# A minibinder against a locust acyl-coenzyme A thioesterase

The target is acyl-coenzyme A thioesterase 13-like isoform X1 from Schistocerca, and the sequence used may represent a single domain of it. The binding site is a surface of β-strands with an adjoining loop.

Target sequence: MARQGASYIAAFAKICTEDKGFIRNLRKVRIISAGEGKCRGELTIAEEHQNPLGTMHGGFMATLVDQMSMFALQTHENRPKAVSVNINVSYFKPATTGDEVIIDARTIRAGKKMAFLEVDLIKKKTGELLVKGSHAVFIVSQKTIS

Starting binder: MLLADFLSPEDFAIYLAKVQIYRRRIEALRAAGLKPDQFPDSDFEPEETDPDINRIHDKVLRQL

Backbone model:
């Protein structure tokens, strides 16, 4: 019997540590659970995640929305291949170095042609909503696998 | 990858406009405390006969 949650967690860690590109910025994210179109991660904010004012960089928060929602979608039963159409990000509260952030990514609706994903970033200590993001994606039709 | 990488600006604008209709419906339901999966798929997907969506999907899939 496949251990889908553990398999997804291992794959995420491998990509973030071995890839030479932009995804390495997520290497300090710990995936707590993954499956059924959902993913929960945690991140302790480090200096590398800061903007010059010492708070969590808004572009990095948008990157978490983008990448974590796509990862969540990949855990969906049909494992659709998707391309991005639009991301919306709303920034409600800052986070600073040392804060723990919960990343709660989920597939809200996955159809044959479109999927709609959401990500919440939450300050773990207080439960405060830091960021709400939405991600609309184009679903590539699944082909029969030989 | 981005959908815009596979489409003309005109085709992308057509697709995005339709996507925003469904996104706004989902957002409205969630703001009201309702779950989108309690409603028929037709509320959140284009019809199977939608000629613009079908043409765009076919065009993108031929590139993949």
């Amino acid at each position: 019997m496949a251990r889908q949650g553990a398999s997804y967690i291992a794959a995420f860690a491998k990509i973030c540590t071995e890839d030479k590109g932009f995804i390495r910025n997520l290497r300090k994210v710990r995936i707590i659970s993954a499956g059924e179109g959902k993913c929960r991660g945690e991140l302790t904010i480090a200096e590398e995640h800061q903007n010059p004012l010492g708070t969590m960089h808004g572009g990095f928060m948008a990157t978490l929305v983008d990448q974590m929602s796509m990862f969540a979608l990949q855990t969906h039963e049909n494992r659709p291949k998707a391309v991005s159409v639009n991301i919306n990000v709303s920034y409600f509260k800052p986070a600073t170095t040392g804060d723990e952030v919960i990343i709660d990514a989920r597939t809200i609706r996955a159809g044959k042609k479109m999927a709609f994903l959401e990500v919440d970033l939450i300050k773990k200590k207080t439960g405060e909503l830091l960021v709400k993001g939405s991600h609309a994606v184009f679903i590539v039709s699944q082909k029969t696998i030989s | 990858m981005l959908l815009a990488d596979f489409l003309s600006p005109e085709d992308f604008a057509i697709y995005l406009a339709k996507v925003q209709i469904y996104r706004r419906r989902i957002e409205a339901l969630r703001a009201a405390g309702l779950k989108p999966d309690q409603f028929p798929d037709s509320d959140f997907e284009p019809e199977e006969t939608d000629p613009d969506i079908n043409r765009i999907h076919d065009k993108v899939l031929r590139q993949l």

The target's strands present nonpolar side chains, including Val83, Val85, Ile108, Met114, Phe116, Phe138 and Val140, alongside the polar Asn86 and the charged Arg109 and Glu118. Its loop consists of Gly111, Lys112 and Lys113. The binder has 64 residues and three helices: the first lies across the strands, the second runs by the target's Arg109 and Gly111, and the third covers its Lys113, Phe138 and Val140.

All structures and binding changes described here are computational predictions, not experimental observations. Each design is made from the best one so far, called the template, and is compared with it.

## Asp41→Glu

Asp41→Glu, in the binder's second helix, is predicted to be harmless but brings no gain. The aspartate forms a salt bridge with the target's Arg109, whereas glutamate, longer by a methylene group, only grazes that residue. The bridge therefore appears dispensable. The template keeps Asp41.

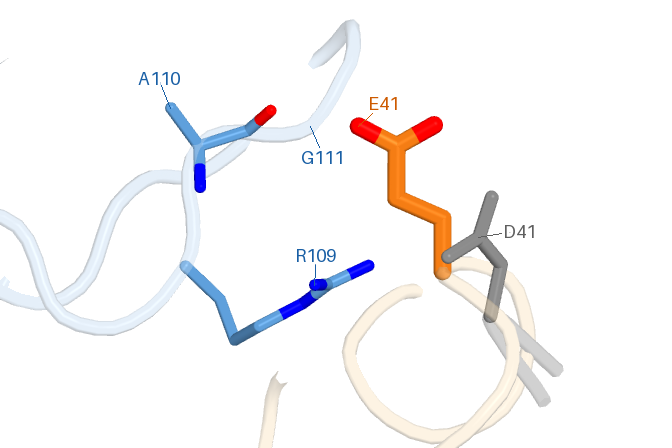
Asp41→Glu, with the old side chain in gray, the new one in orange, and the target's Arg109, Ala110 and Gly111 in blue. These views use one predicted model apiece and draw its polar contacts as dashes; the text goes by what most predictions agree on, which may be fewer bonds.

## His57→Gln

The design carrying His57→Gln, in the third helix, comes out level in the prediction. Histidine rests against the target's Lys113 and Phe138 and hydrogen-bonds to the Lys113 backbone. Glutamine retains only the Phe138 contact, but the binder's Glu45 and Glu47 now hydrogen-bond to Lys113, which may compensate. The mutation is not retained.

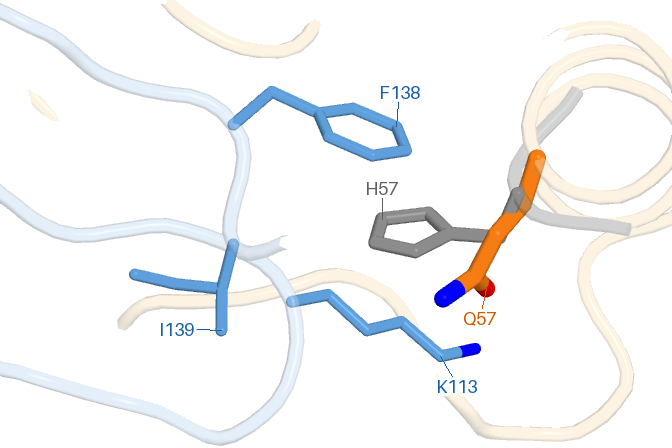
His57→Gln beside the target's Lys113, Phe138 and Ile139.

## Leu64→Trp

At the binder's C-terminus, Leu64→Trp makes no appreciable difference in silico. Leucine touches the target's Val140, and the larger indole ring reaches Val83 as well. Extra contact at a chain end, which is often mobile, seems to be worth little here, and Leu64 stays.

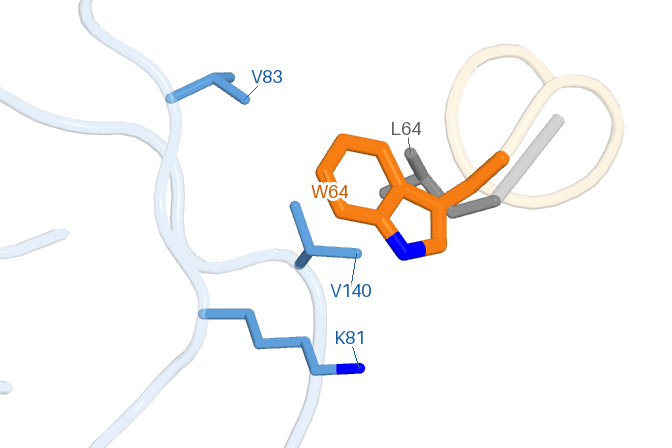
Leu64→Trp with the target's Lys81, Val83 and Val140.

## Glu45→Val

Glu45→Val, in the second helix, is predicted to neither stabilize nor destabilize the complex. Glutamate lies against the target's Gly111, while valine finds no lasting partner. The binder's Pro36, Phe39 and Asp41 lose their polar links to the target's Arg109, as its Glu47 and Glu48 engage the target's loop. These changes plausibly cancel, and the template is unchanged.

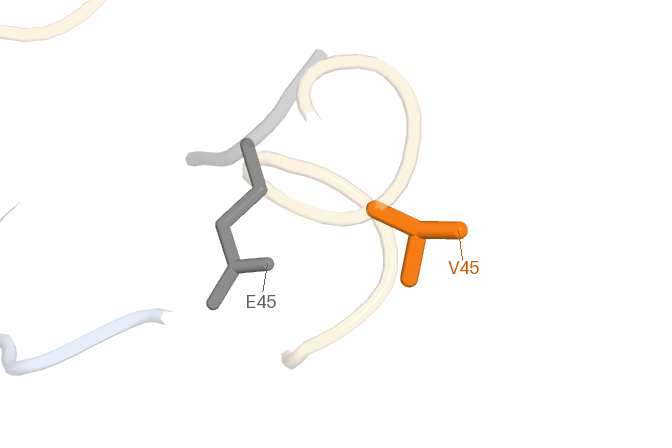
Glu45→Val, with the old binder superimposed on the new pose.

## Tyr15→Arg

Tyr15→Arg, in the first helix, is predicted to be very harmful. Tyrosine nestles among the target's Val85, Met114 and Phe138 and hydrogen-bonds to the backbone of Lys113. With arginine, the binder cannot be placed reliably, so no new contacts can be described. A likely cause is that a flexible, strongly hydrated cation fits poorly where an aromatic ring covers nonpolar surface. Tyr15 is kept.

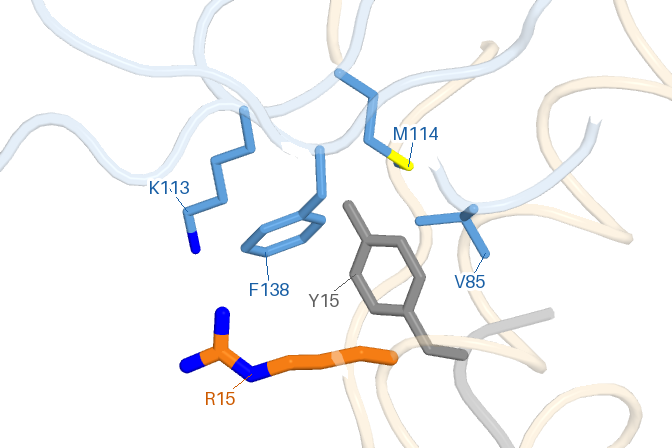
Tyr15→Arg and the target's Val85, Lys113, Met114 and Phe138.

## Glu48→Leu

Glu48→Leu, in the second helix, is predicted to stabilize the complex. Glutamate only brushes the target's Lys112 and Lys113, despite their opposite charge, whereas leucine settles against Lys112. Much of a lysine side chain is hydrocarbon, which may explain why a nonpolar partner suits it.

The binder's Glu47 also gains hydrogen bonds to the backbone of the target's loop, and its Phe39 meets the target's Ile108, while backbone bonds from Pro36 and Phe39 to the target's Arg109 disappear. A similar shift accompanies Glu45→Val without benefit, so the new nonpolar packing may be what counts. This design becomes the template.

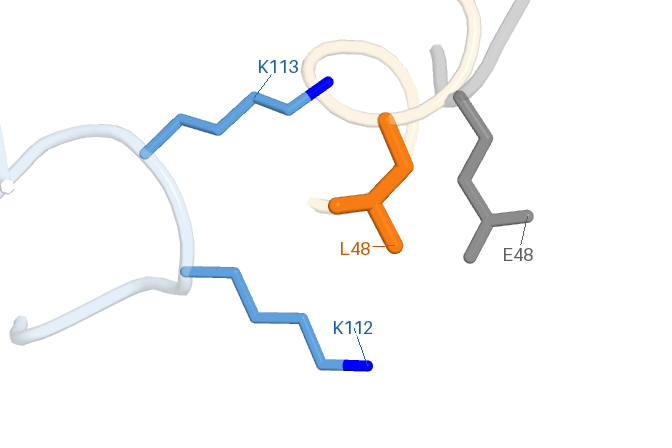
Glu48→Leu next to the target's Lys112 and Lys113.

## Val19→Ala

With Val19→Ala in the first helix, the design comes out behind in the prediction. Valine spans the target's Met114 and Phe116, but alanine reaches only Met114. The binder's Phe12 also leaves the target's Val85, and its Glu47 loses the bonds to the loop backbone. The smaller side chain may loosen the fit well beyond its own position. The template retains valine.

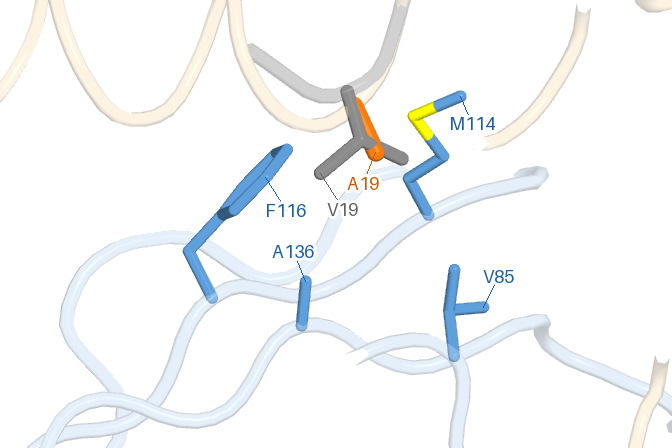
Val19→Ala among the target's Val85, Met114, Phe116 and Ala136.

## Tyr22→Phe

The design with Tyr22→Phe, also in the first helix, outperforms the template in silico. Both rings lie against the target's Met114 and Phe116, and dropping the hydroxyl may suit these nonpolar neighbors.

The visible changes are elsewhere. The binder's Glu47 replaces Asp41 as the salt-bridge partner of the target's Arg109, and it adds contact with Gly111 and a hydrogen bond to the Met114 backbone. The benefit could thus be partly indirect. Phe22 joins Leu48 in the template.

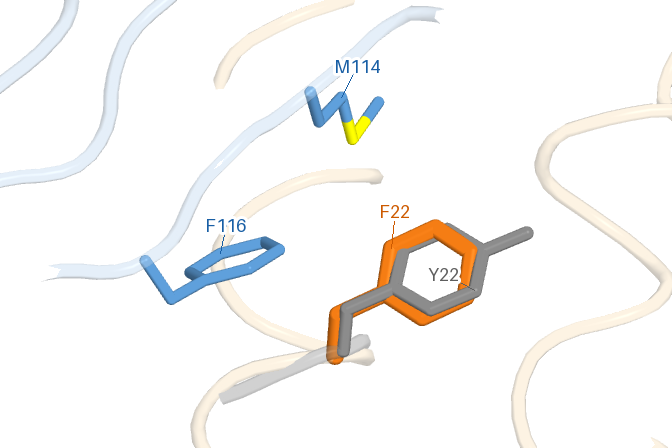
Tyr22→Phe with the target's Met114 and Phe116.

## Glu47→Lys

The charge reversal Glu47→Lys, in the second helix, is predicted to destabilize the complex severely. Glutamate pairs with the target's Arg109 and hydrogen-bonds to the backbone of Lys112, Lys113 and Met114. Lysine makes no persistent contact, and the binder's Leu48 comes away from the loop too.

A carboxylate can accept hydrogen bonds from backbone amides, whereas an ammonium group cannot and is probably repelled by this basic patch. The binder's Asp41 regains its salt bridge, but that is not enough. Glu47 remains.

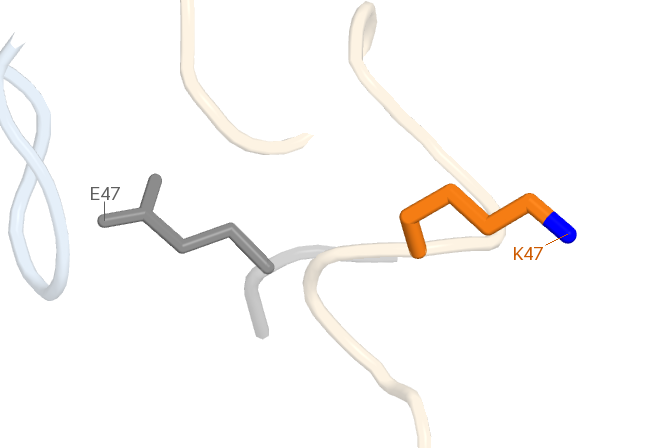
Glu47→Lys, with the old binder overlaid on the new pose.

## Arg30→Gln and Asp41→Glu

Together, Arg30→Gln in the first helix and Asp41→Glu in the second are predicted to be helpful. Arginine forms a salt bridge with the target's Glu118 but sits near its like-charged Arg106. Neutral glutamine hydrogen-bonds to Glu118 without that repulsion. Position 41 has no stable contact before or after, and the binder's Arg23 loses some contact with the target's Asn86 and Phe116.

Relief of repulsion is a reasonable explanation, although Arg30→Gln is never tested alone and the gain belongs to the pair. Both mutations enter the template.

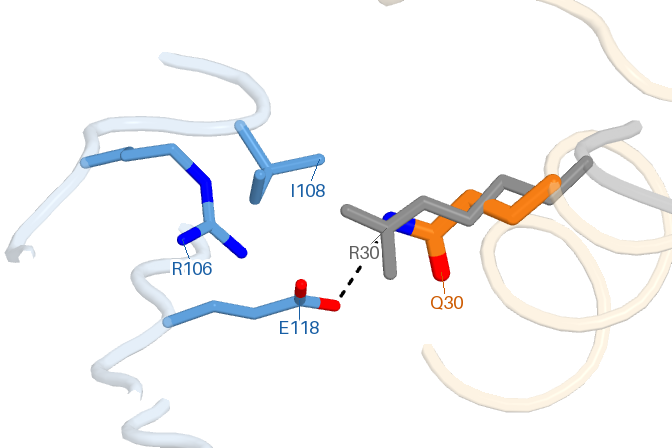
Arg30→Gln near the target's Arg106, Ile108 and Glu118.

## Ile26→Val

Ile26→Val, in the first helix, puts the design far behind in the prediction. Isoleucine bridges the target's Ile108 and Phe116. Valine, a carbon smaller, keeps Phe116 but touches Arg109 instead of Ile108, and the binder's Leu3 parts from the target's Val83. The reach to Ile108 seems important, though the penalty is large for so modest a change in contacts. Ile26 stays.

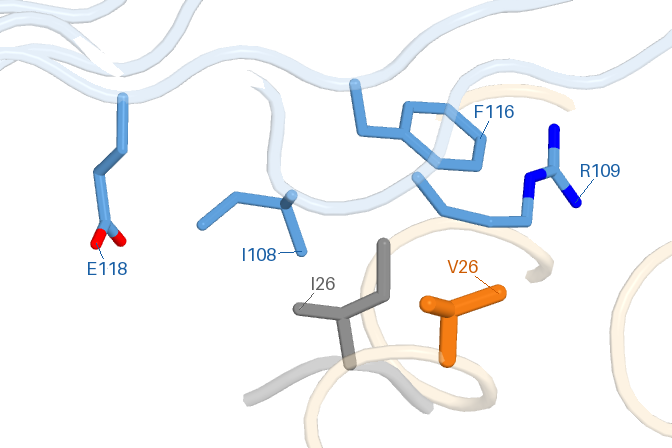
Ile26→Val with the target's Ile108, Arg109, Phe116 and Glu118.

## Leu2→Ser

Leu2→Ser, in the binder's N-terminal loop, is predicted to be harmless. Neither side chain holds a contact with the target, which probably explains why the switch from nonpolar to polar changes so little. The template is left as it is.

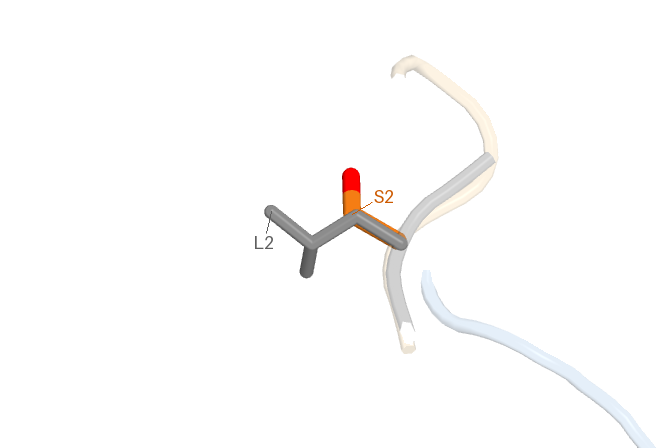
Leu2→Ser in close-up.

## Leu2→Ser and Val19→Ala

Combining Leu2→Ser with Val19→Ala gives a design that matches the template in silico. Serine only skims the target's Val83 and Ser84, and alanine again falls short of Phe116. This time the binder's Arg23 moves onto the target's Phe116, hydrogen-bonds to the Leu117 backbone and forms a salt bridge with Glu118, perhaps offsetting the loss. Neither mutation is adopted.

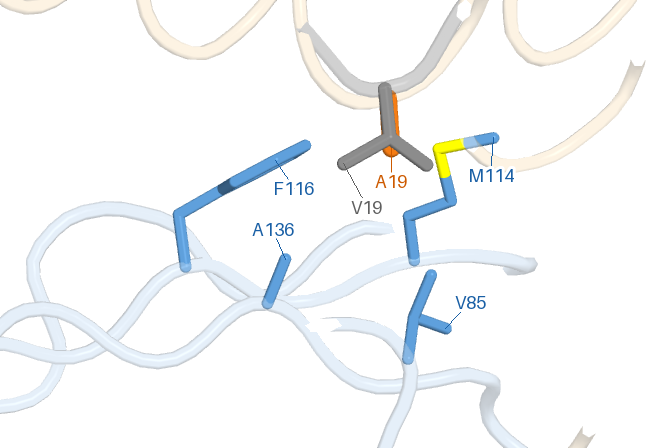
Val19→Ala, shown with the target's Val85, Met114, Phe116 and Ala136.

## Val19→Ala and Asn54→Val

Val19→Ala paired with Asn54→Val, in the third helix, comes out about even in the prediction. Here alanine touches both Met114 and Phe116 of the target. Valine at position 54 cannot reproduce asparagine's hydrogen bond to the target's Lys113. The binder's Arg23 again engages the target's Phe116 and Glu118, a possible compensation, and the template stands.

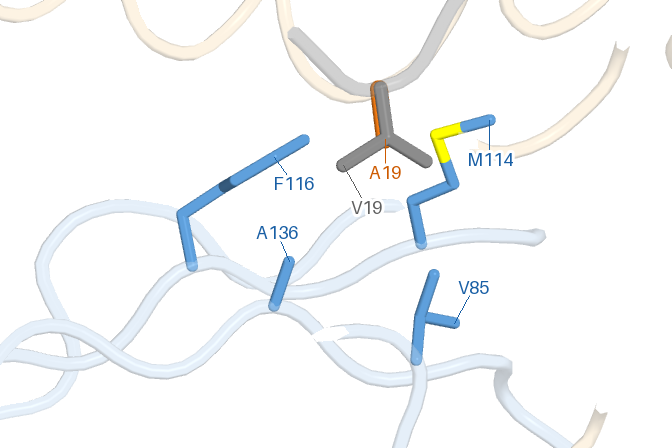
Val19→Ala alongside the target's Val85, Met114, Phe116 and Ala136.

## Asn54→Val

On its own, Asn54→Val is predicted to be neutral. The hydrogen bond to the target's Lys113 gives way to a glancing contact, and the backbone of the binder's Glu47 also loses its bond to that lysine. Such bonds may add little when water can take their place. Asn54 is retained.

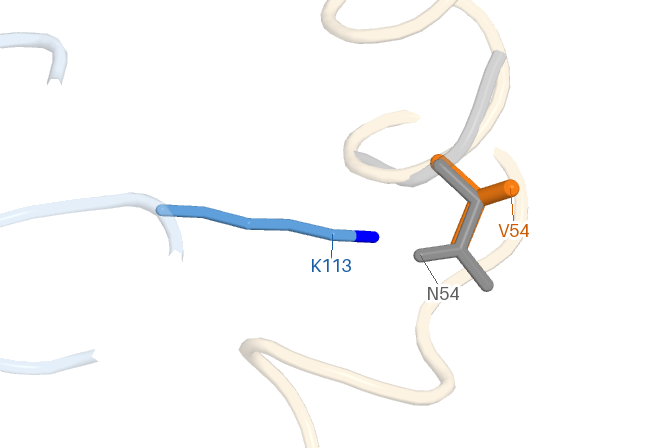
Asn54→Val beside the target's Lys113.

## Pro46→Gly and Asn54→Val

Pro46→Gly, in the second helix, together with Asn54→Val leaves the predicted stability of the complex essentially unchanged. Neither proline nor glycine has a steady partner on the target in this setting, and valine again gives up the hydrogen bond to the target's Lys113. A more flexible backbone at position 46 seems tolerated, but neither mutation is carried forward.

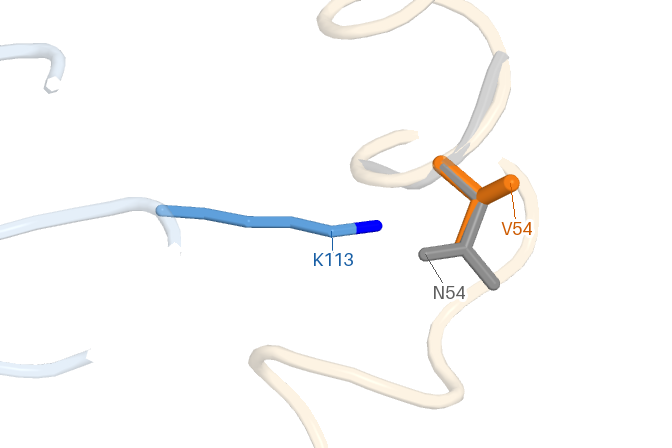
Asn54→Val, shown with the target's Lys113.

## Val19→Ala on the current template

Made alone on the current template, Val19→Ala is predicted to be harmless. Alanine keeps the target's Met114 and loses Phe116, while the binder's Arg23 engages the target's Phe116, Leu117 backbone and Glu118.

Tolerance of alanine therefore requires neither Ser2 nor Val54. The salt bridge from Arg23 to Glu118 appears in every design that tolerates it, and not in the earlier one that suffers. Replacing the binder's Arg30 may have freed that glutamate for a new partner, although the templates also differ at positions 22 and 41. Val19 stays.

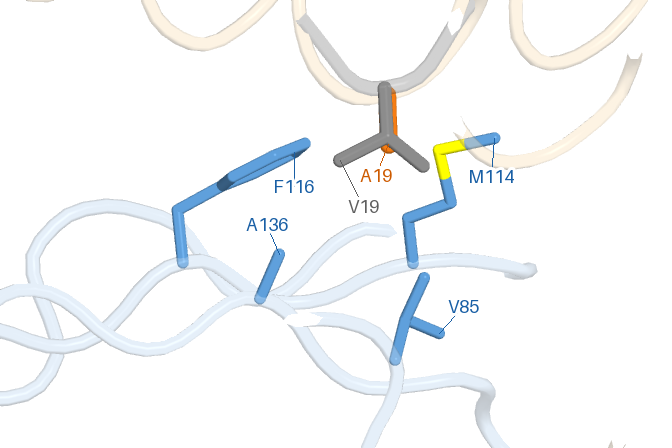
Val19→Ala near the target's Val85, Met114, Phe116 and Ala136.

## The final design: Tyr22→Phe, Arg30→Gln, Asp41→Glu and Glu48→Leu

The best design carries these four mutations. It comes out far ahead of the starting binder in the prediction, and its interface is modelled with confidence.

Final binder: MLLADFLSPEDFAIYLAKVQIFRRRIEALQAAGLKPDQFPESDFEPELTDPDINRIHDKVLRQL

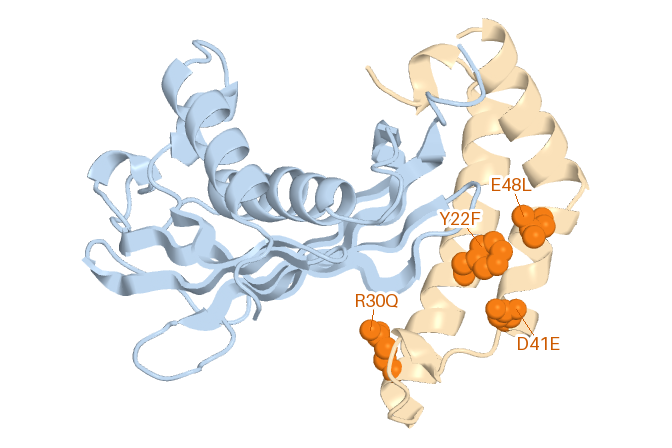
The whole final complex, with the target in pale blue, the binder in pale orange and the side chains that differ from the start as orange spheres.

## What this target wants from a binder

The predictions favor a nonpolar helix face fitted closely to the strands. Binder position 15 suits an aromatic ring against the target's Val85, Met114 and Phe138. Position 22 does better with phenylalanine than tyrosine, and position 26 appears to need isoleucine's reach to the target's Ile108. Valine is the safer choice at 19, since tolerance of alanine depends on the surrounding sequence.

At the target's basic loop, the predictions favor glutamate at binder position 47, where it engages both the target's backbone and its Arg109, and leucine at 48 against the target's Lys112. A neutral hydrogen-bonding residue at binder position 30 appears to suit the mixed charges nearby, though that evidence comes from a double mutation.

Binder positions 2, 41, 45, 46, 54, 57 and 64 accept the substitutions tried without predicted harm. The changes to avoid are a positive charge at 15 or 47 and a shorter side chain at 26.